Q: The target is antibiotic biosynthesis monooxygenase from Novosphingobium.

Target sequence: MTFAKQYVLTAAEDKVTDLKLALLALAIRVRSIPGASGVEVLQDRDDPANFLFIEHWDSAEAHQSGGKLLGKEAFAPIMGAIGAPPKAYSLDSLMD

Starting nanobody, numbered sequentially along the chain: EVQLVESGGGLVQAGGSLRLSCVASGITRDDNPMAWYRQPPGNERDWVATIFFSFGIYADSVKGRFTVSRDNAKNTLYLQMNSLEPEDTATYYCWDNGRRIWGQGTLVTVSS

The predicted pose of the binder on its target:
Amino acid sequence: MTFAKQYVLTAAEDKVTDLKLALLALAIRVRSIPGASGVEVLQDRDDPANFLFIEHWDSAEAHQSGGKLLGKEAFAPIMGAIGAPPKAYSLDSLMD
Amino acid sequence: EVQLVESGGGLVQAGGSLRLSCVASGITRDDNPMAWYRQPPGNERDWVATIFFSFGIYADSVKGRFTVSRDNAKNTLYLQMNSLEPEDTATYYCWDNGRRIWGQGTLVTVSS
């Protein structure tokens, strides 16, 4: 069963562009990891401070191994740009 | 089946410090946020601090006074509370975002 990891992230005041750029940079890094099958970076049209970051993986095990490769520095720019508690979801992909 | 158990609450004088612990009965992971919330007497539950990976974020009312940390080897979330004020009096709850479960809470009373 393919796996998805979704993050819901809200930019801090005056940090919308910072968060957008940080997420796009992270997406490039995630796409290069063995077992990653895609990344979506989405911005809410009605609340531009709100973002979804969705990673698609071949399996939950692939995601766990890929996380080790990214390391703690990968999320530092994101954490510097958010102004609300992030939410994370571990999901089964119901479509291929 | 996974449970969160808070401890470390108690009575403390204003200006004092406390360290809260939240022990999970299951594995904690960096990629799932964990958080502290608090419920003052007669009020709604308010967000205090969240840890995601090794990074903490804080409500404005506690910035510079509280520090959240996590030890995944012990499946434990911590809240170091310094320079406590009477307004910090509340039941403090641990929240596991990945499992969407709450702990039972631990009472902190700050006397003036």
């Amino acid at each position: 069963m393919t796996f998805a990891k979704q993050y819901v992230l809200t930019a801090a005041e005056d940090k919308v562009t910072d968060l957008k750029l940080a997420l796009l940079a992270l997406a490039i890094r995630v796409r290069s990891i063995p077992g990653a099958s895609g990344v979506e970076v989405l911005q809410d049209r009605d609340d531009p401070a709100n973002f979804l970051f969705i990673e698609h993986w071949d399996s939950a095990e692939a995601h766990q191994s890929g996380g080790k490769l990214l390391g703690k520095e990968a999320f530092a720019p994101i954490m510097g740009a958010i102004g609300a508690p992030p939410k994370a979801y571990s999901l089964d992909s119901l479509m291929d | 089946e996974v449970q969160l158990v808070e401890s470390g609450g108690g009575l403390v004088q204003a200006g004092g410090s406390l360290r809260l612990s939240c022990v999970a009965s299951g594995i904690t992971r960096d990629d799932n946020p964990m958080a502290w919330y608090r419920q003052p007497p007669g009020n709604e539950r308010d967000w205090v601090a969240t840890i995601f990976f090794s990074f903490g974020i804080y409500a404005d009312s506690v910035k510079g006074r509280f520090t959240v940390s996590r030890d995944n080897a012990k499946n434990t979330l911590y809240l170091q509370m310094n320079s406590l004020e009477p307004e910090d009096t509340a039941t403090y709850y641990c929240w596991d975002n990945g499992r969407r479960i709450w702990g039972q809470g631990t009472l902190v009373t700050v006397s003036s």

A: All structures and binding outcomes here are computed predictions, not laboratory measurements.

Q: What happens if the binder's Asp31 goes to Asn, Ile57 to Val and Asn97 to Asp?

A: This mutant is predicted to bind more weakly than the starting design. In CDR1, Asp31 forms a salt bridge with the target's Lys5, which neutral Asn only grazes. Val57 in CDR2 settles against the target's Ile82 and Gly83, and Asp97 in CDR3 keeps Asn's contacts. The lost charge pair may be the cost, though no swap is isolated.

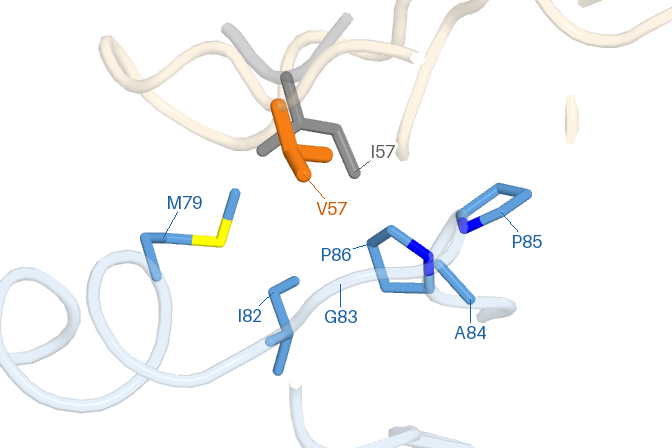
Ile57 to Val near the target's Ile82 and Gly83, with the old side chain gray, the new one orange and target residues blue. These views use one predicted model apiece and draw its polar contacts as dashes; only those that persist from model to model count as bonds in the text.

Q: How about Asn32 to Phe with Phe52 to Val?

A: Predicted binding is far weaker, and no reliable pose emerges. In the starting design, Asn32 hydrogen-bonds to the target's Lys5, while Phe52 in CDR2 lies against its Tyr7, Phe75, Met79 and Pro86. Phe cannot make that hydrogen bond, and Val is probably too short to span that hydrophobic patch.

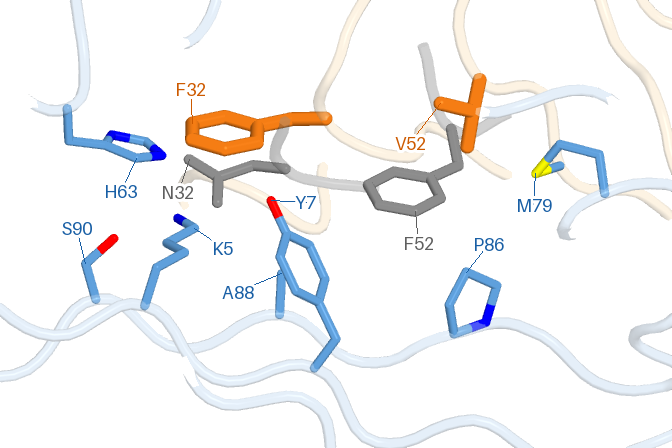
Phe52 to Val and Asn32 to Phe, with the target's Lys5, Tyr7, Met79 and Pro86.

Q: And Arg29 to Lys, Ser54 to Thr and Asn97 to Tyr?

A: The mutant is predicted to bind much more weakly, with no dependable placement on the target. The first two swaps are conservative and affect residues making little or no contact. Asn97, however, rests against the target's Lys87 and hydrogen-bonds to the Ala88 backbone, so a bulky ring may fit poorly beside that strand.

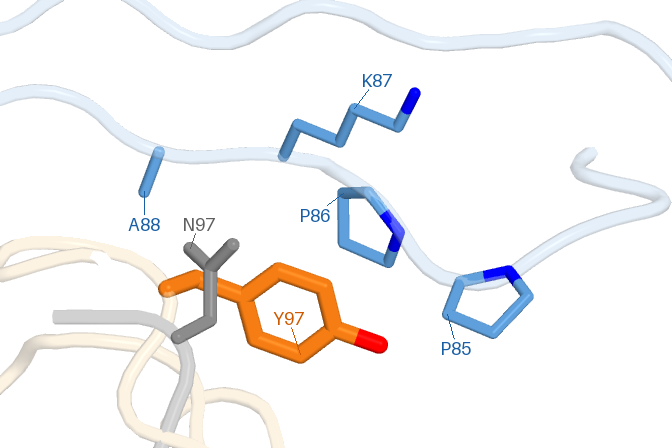
Asn97 to Tyr beside the target's Pro86, Lys87 and Ala88.

Q: What comes of Thr50 to Tyr and Ile57 to Tyr, both in CDR2?

A: The pair is predicted to bind more weakly. Both original residues only skim the target. Tyr50 now meets its Met79, Pro85 and Pro86, and Tyr57 reaches the helix, hydrogen-bonding to the Lys72 backbone. But the pose shifts, and the binder's Asp31 salt bridge and Asn32 hydrogen bond to Lys5 disappear. The added bulk seems to displace the binder.

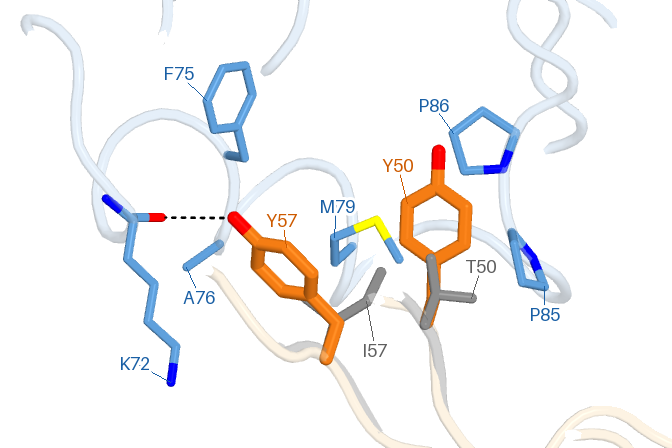
Ile57 to Tyr and Thr50 to Tyr near the target's Lys72, Met79 and Pro86, with the old binder overlaid on the mutant's pose.

Q: Suppose Ile57 to Tyr comes with Asn32 to Ser instead?

A: Again the prediction is weaker binding. Ser32 preserves the hydrogen bond to the target's Lys5, and Tyr57 lies along its loop at Ile82, Ala84, Pro85 and Pro86. Meanwhile the binder's Pro33 loses Pro86 and its Phe52 loses Phe75, so the larger ring may gain its contacts at its neighbors' expense.

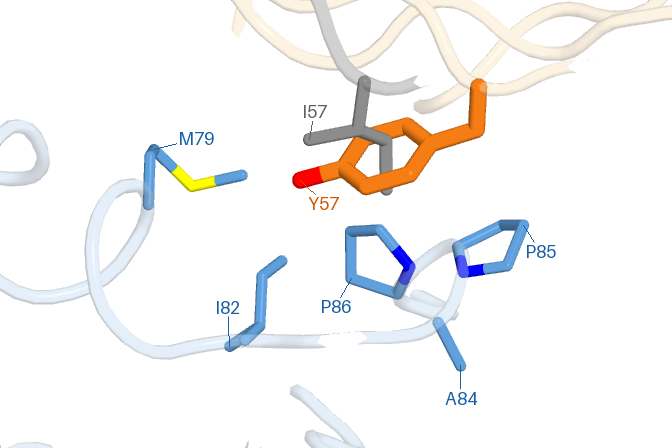
Ile57 to Tyr alongside the target's Ile82, Ala84, Pro85 and Pro86.

Q: What about Phe52 to Gly and Phe53 to Asp?

A: Binding is predicted to be far weaker, without a trustworthy pose. Both CDR2 rings normally touch the target's Phe75. Gly removes a side chain altogether and Asp brings a charge to a greasy surface, which probably dismantles the hydrophobic center of the interface.

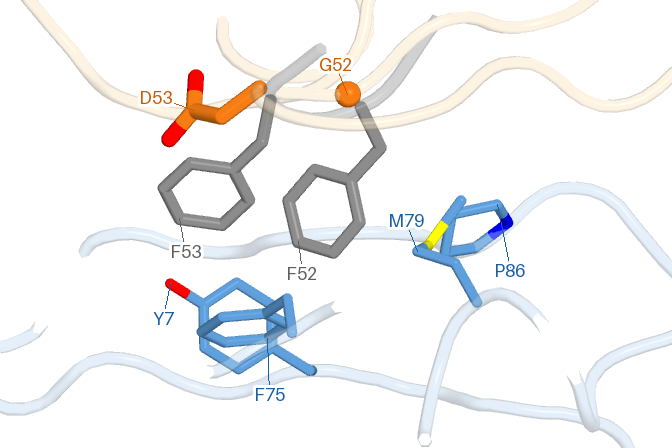
Phe52 to Gly and Phe53 to Asp, overlaid on the earlier pose near the target's Tyr7, Phe75 and Met79.

Q: How does Thr50 to Gly with Asn97 to Lys fare?

A: It is predicted to bind much more weakly, and its position is uncertain. Gly gives up Thr50's light touch on the target's Pro85 and Pro86. Lys97 would put a positive charge beside the target's Lys87, so repulsion is plausible, though either swap could be responsible.

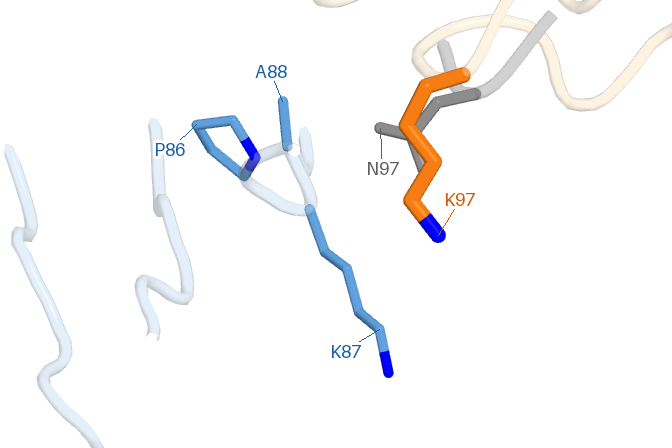
Asn97 to Lys next to the target's Lys87 and Ala88.

Q: And Phe52 to Asp with Phe55 to Trp?

A: The predictions show far weaker binding and no settled pose. Asp52 would bury a charge among hydrophobic side chains. Phe55 sits on the target's helix at Phe75, Ala76 and Met79, where Trp may be too large. The starting design is still the running best.

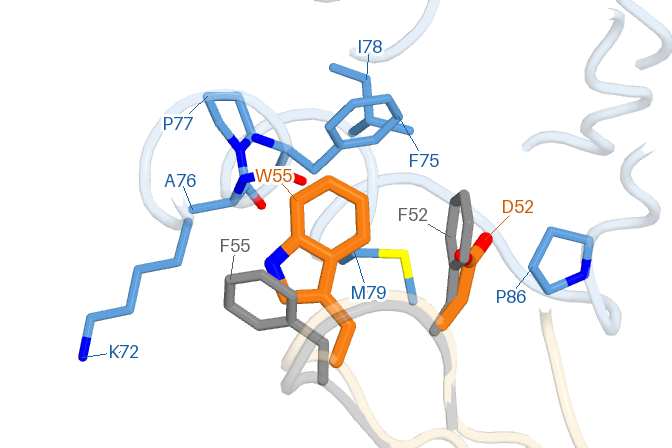
Phe52 to Asp and Phe55 to Trp, overlaid on the earlier pose by the target's Phe75, Ala76, Met79 and Pro86.

Q: What do Arg29 to Ser and Asp31 to Glu do in CDR1?

A: Together they are predicted to bind more weakly. Neither Arg nor Ser at 29 has a lasting contact. Glu31 keeps the negative charge and touches the target's Lys5 and His63, but the salt bridge is gone, suggesting that side-chain length matters as well as charge.

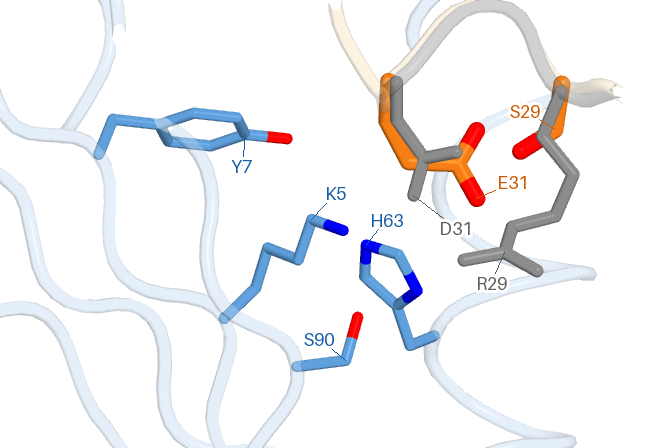
Asp31 to Glu and Arg29 to Ser, with the target's Lys5, Tyr7 and His63.

Q: What about Ser54 to Asp and Asn97 to Asp?

A: This mutant is predicted to bind more tightly and becomes the running best, so both swaps carry forward. Ser54 only brushes the target's Lys72, whereas Asp54 forms a salt bridge with it, as the binder's Asp30 now does too. Asp97 retains the contact with Lys87 and the hydrogen bond to the Ala88 backbone. Acids beside these lysines probably help, though Asp97 also appears in an earlier mutant with weaker predicted binding.

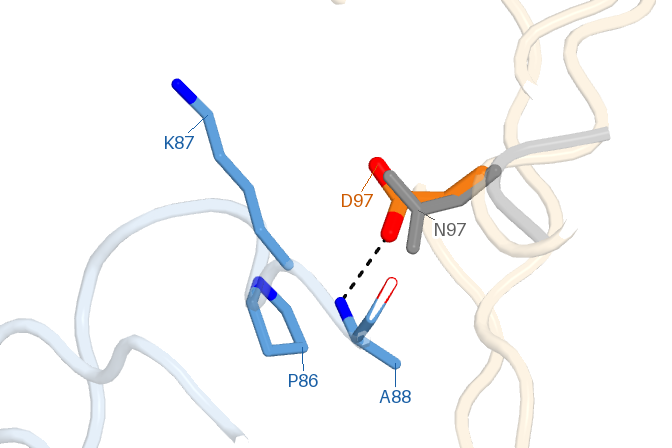
Asn97 to Asp beside the target's Pro86, Lys87 and Ala88.

Q: On that design, what follows from Phe52 to Met and Arg100 to Lys?

A: The result is predicted to bind more tightly still, and it takes over as the running best. Met52 touches the target's Tyr7, Met79 and Pro86 just as Phe does, so a long, flexible hydrophobic chain can evidently replace the ring. In CDR3, Lys100 keeps Arg's contact with the target's Tyr89 and adds a hydrogen bond to the Ala88 backbone. Either swap could supply the gain.

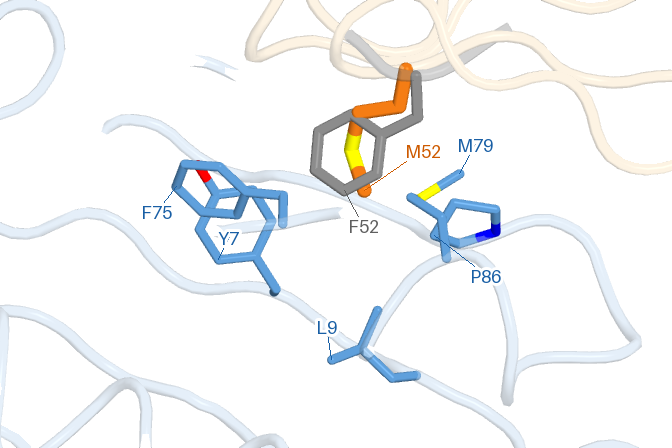
Phe52 to Met among the target's Tyr7, Phe75, Met79 and Pro86.

Q: How about Pro33 to Val, Phe55 to Gly and Asp97 to Gln?

A: Weaker binding is predicted than for the running best. Val33 in CDR1 adds a contact with the target's Lys87, and Gln97 keeps Asp's contacts without its charge. Gly55, though, gives up nearly all of Phe's hold on the target's helix. The binder's Asn32 and Lys100 also lose their hydrogen bonds, so several losses may add up.

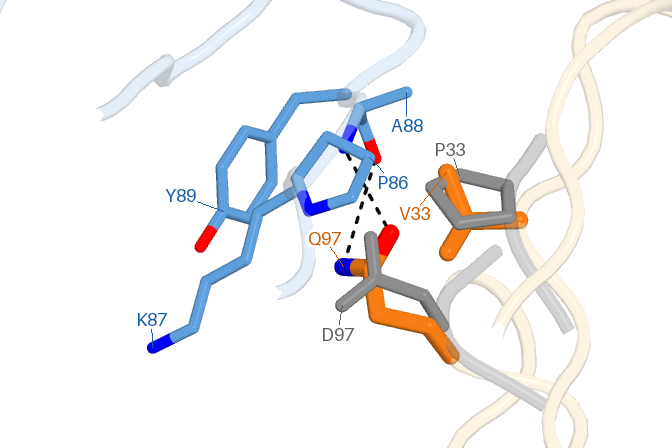
Pro33 to Val and Asp97 to Gln along the target's Pro86, Lys87, Ala88 and Tyr89.

Q: And Arg29 to Leu, Asn32 to Phe and Asp54 to Glu?

A: This combination is predicted to bind far more weakly. Glu54 maintains the salt bridge to the target's Lys72, which points toward the CDR1 swaps. Leu29 loses Arg's faint contact with the target's His63 and Gln64, Phe32 cannot hydrogen-bond to Lys5, and the neighboring Asp31 loses its salt bridge there.

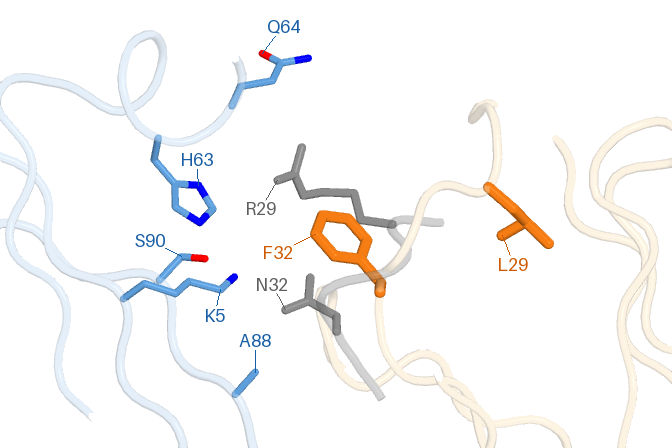
Asn32 to Phe and Arg29 to Leu, with the target's Lys5, His63 and Gln64.

Q: What if Arg29 goes to Tyr and Pro33 to Tyr?

A: Predicted binding is much weaker. Tyr29 finds no stable partner. Tyr33 hydrogen-bonds to the backbone of the target's Pro86 but lacks Pro33's contact with Ala88, and the binder's Asp31 and Asn32 both let go of Lys5. The two rings may reposition CDR1 without gaining enough in return.

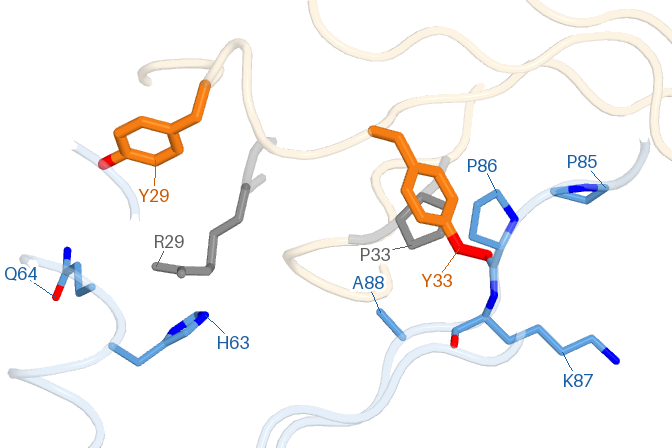
Pro33 to Tyr and Arg29 to Tyr, with the target's His63, Gln64, Pro86 and Ala88.

Q: What is the effect of Phe53 to Val with Asp54 to Trp?

A: The mutant is predicted to bind far more weakly. Phe53 leans on the target's Tyr7 and Phe75, while Val makes no steady contact. Trp54 touches Lys72 and Phe75 but cannot form a salt bridge, and the binder's Met52 slips off Met79. The new ring apparently cannot make up for those losses.

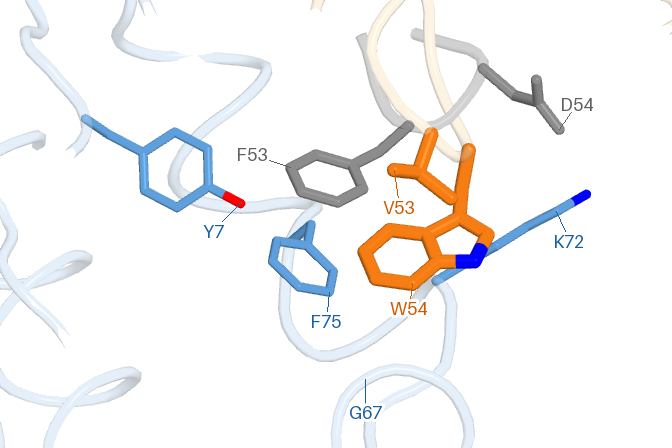
Asp54 to Trp and Phe53 to Val near the target's Tyr7, Lys72 and Phe75.

Q: How about Pro33 to Phe, Phe55 to Leu and Ile57 to Val?

A: This mutant is predicted to bind more tightly and becomes the running best. Phe33 keeps Pro's contacts with the target's Pro86 and Ala88 and extends to Tyr7, Met79 and Lys87. Leu55 still covers Lys72, Ala76 and Met79, and Val57 stays against Ile82. Broader hydrophobic contact may outweigh the loss of the Asp31 and Asn32 bonds to Lys5. Tyr33 loses those too without reaching as widely, but the accompanying swaps differ, so Phe33 cannot take sole credit.

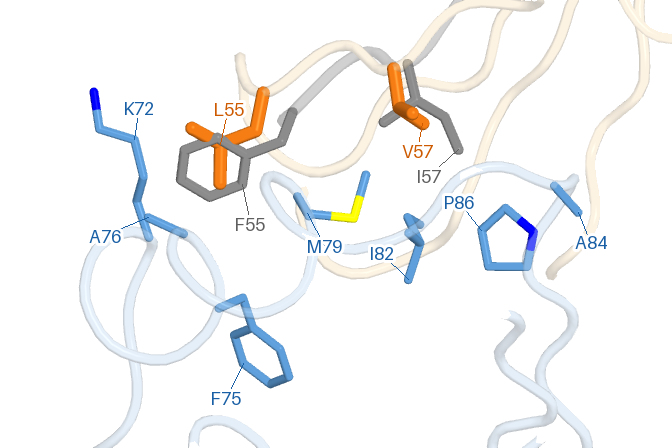
Phe55 to Leu and Ile57 to Val against the target's Lys72, Ala76, Met79 and Ile82.

Q: Which design is best overall?

A: That one, which is predicted to bind far more tightly than the start, with a confidently modelled interface. It carries Phe33, Met52, Asp54, Leu55, Val57, Asp97 and Lys100.

Its sequence: EVQLVESGGGLVQAGGSLRLSCVASGITRDDNFMAWYRQPPGNERDWVATIMFDLGVYADSVKGRFTVSRDNAKNTLYLQMNSLEPEDTATYYCWDDGRKIWGQGTLVTVSS

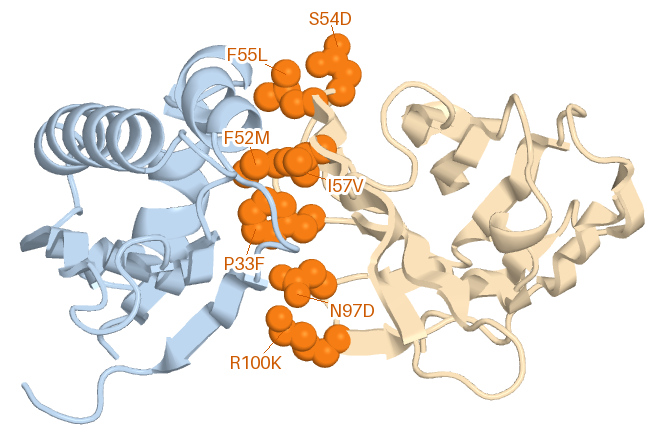
The whole final complex, with the target pale blue, the binder pale orange and side chains that differ from the start as orange spheres.

Q: What does this target want from a binder?

A: The predictions favor hydrophobic cover over the target's Tyr7, Phe75, Met79 and Pro86, supplied by the binder's Phe33, Met52, Phe53 and Leu55. Along the target's loop from Ile82 to Pro86, they favor modest side chains at binder positions 50 and 57, beside the framework's Trp47.

Around that core, they favor Asp54 paired with the target's Lys72, Asp97 beside Lys87, and hydrogen bonds from Asp97 and Lys100 to the Ala88 backbone. The bonds to Lys5 seem worth keeping unless other contacts compensate.

Most of the evidence comes from combined swaps, but the predictions argue against small or charged residues at binder positions 52 and 53, Gly at 55, Tyr at 50 or 57, Phe at 32, and Tyr or Lys at 97.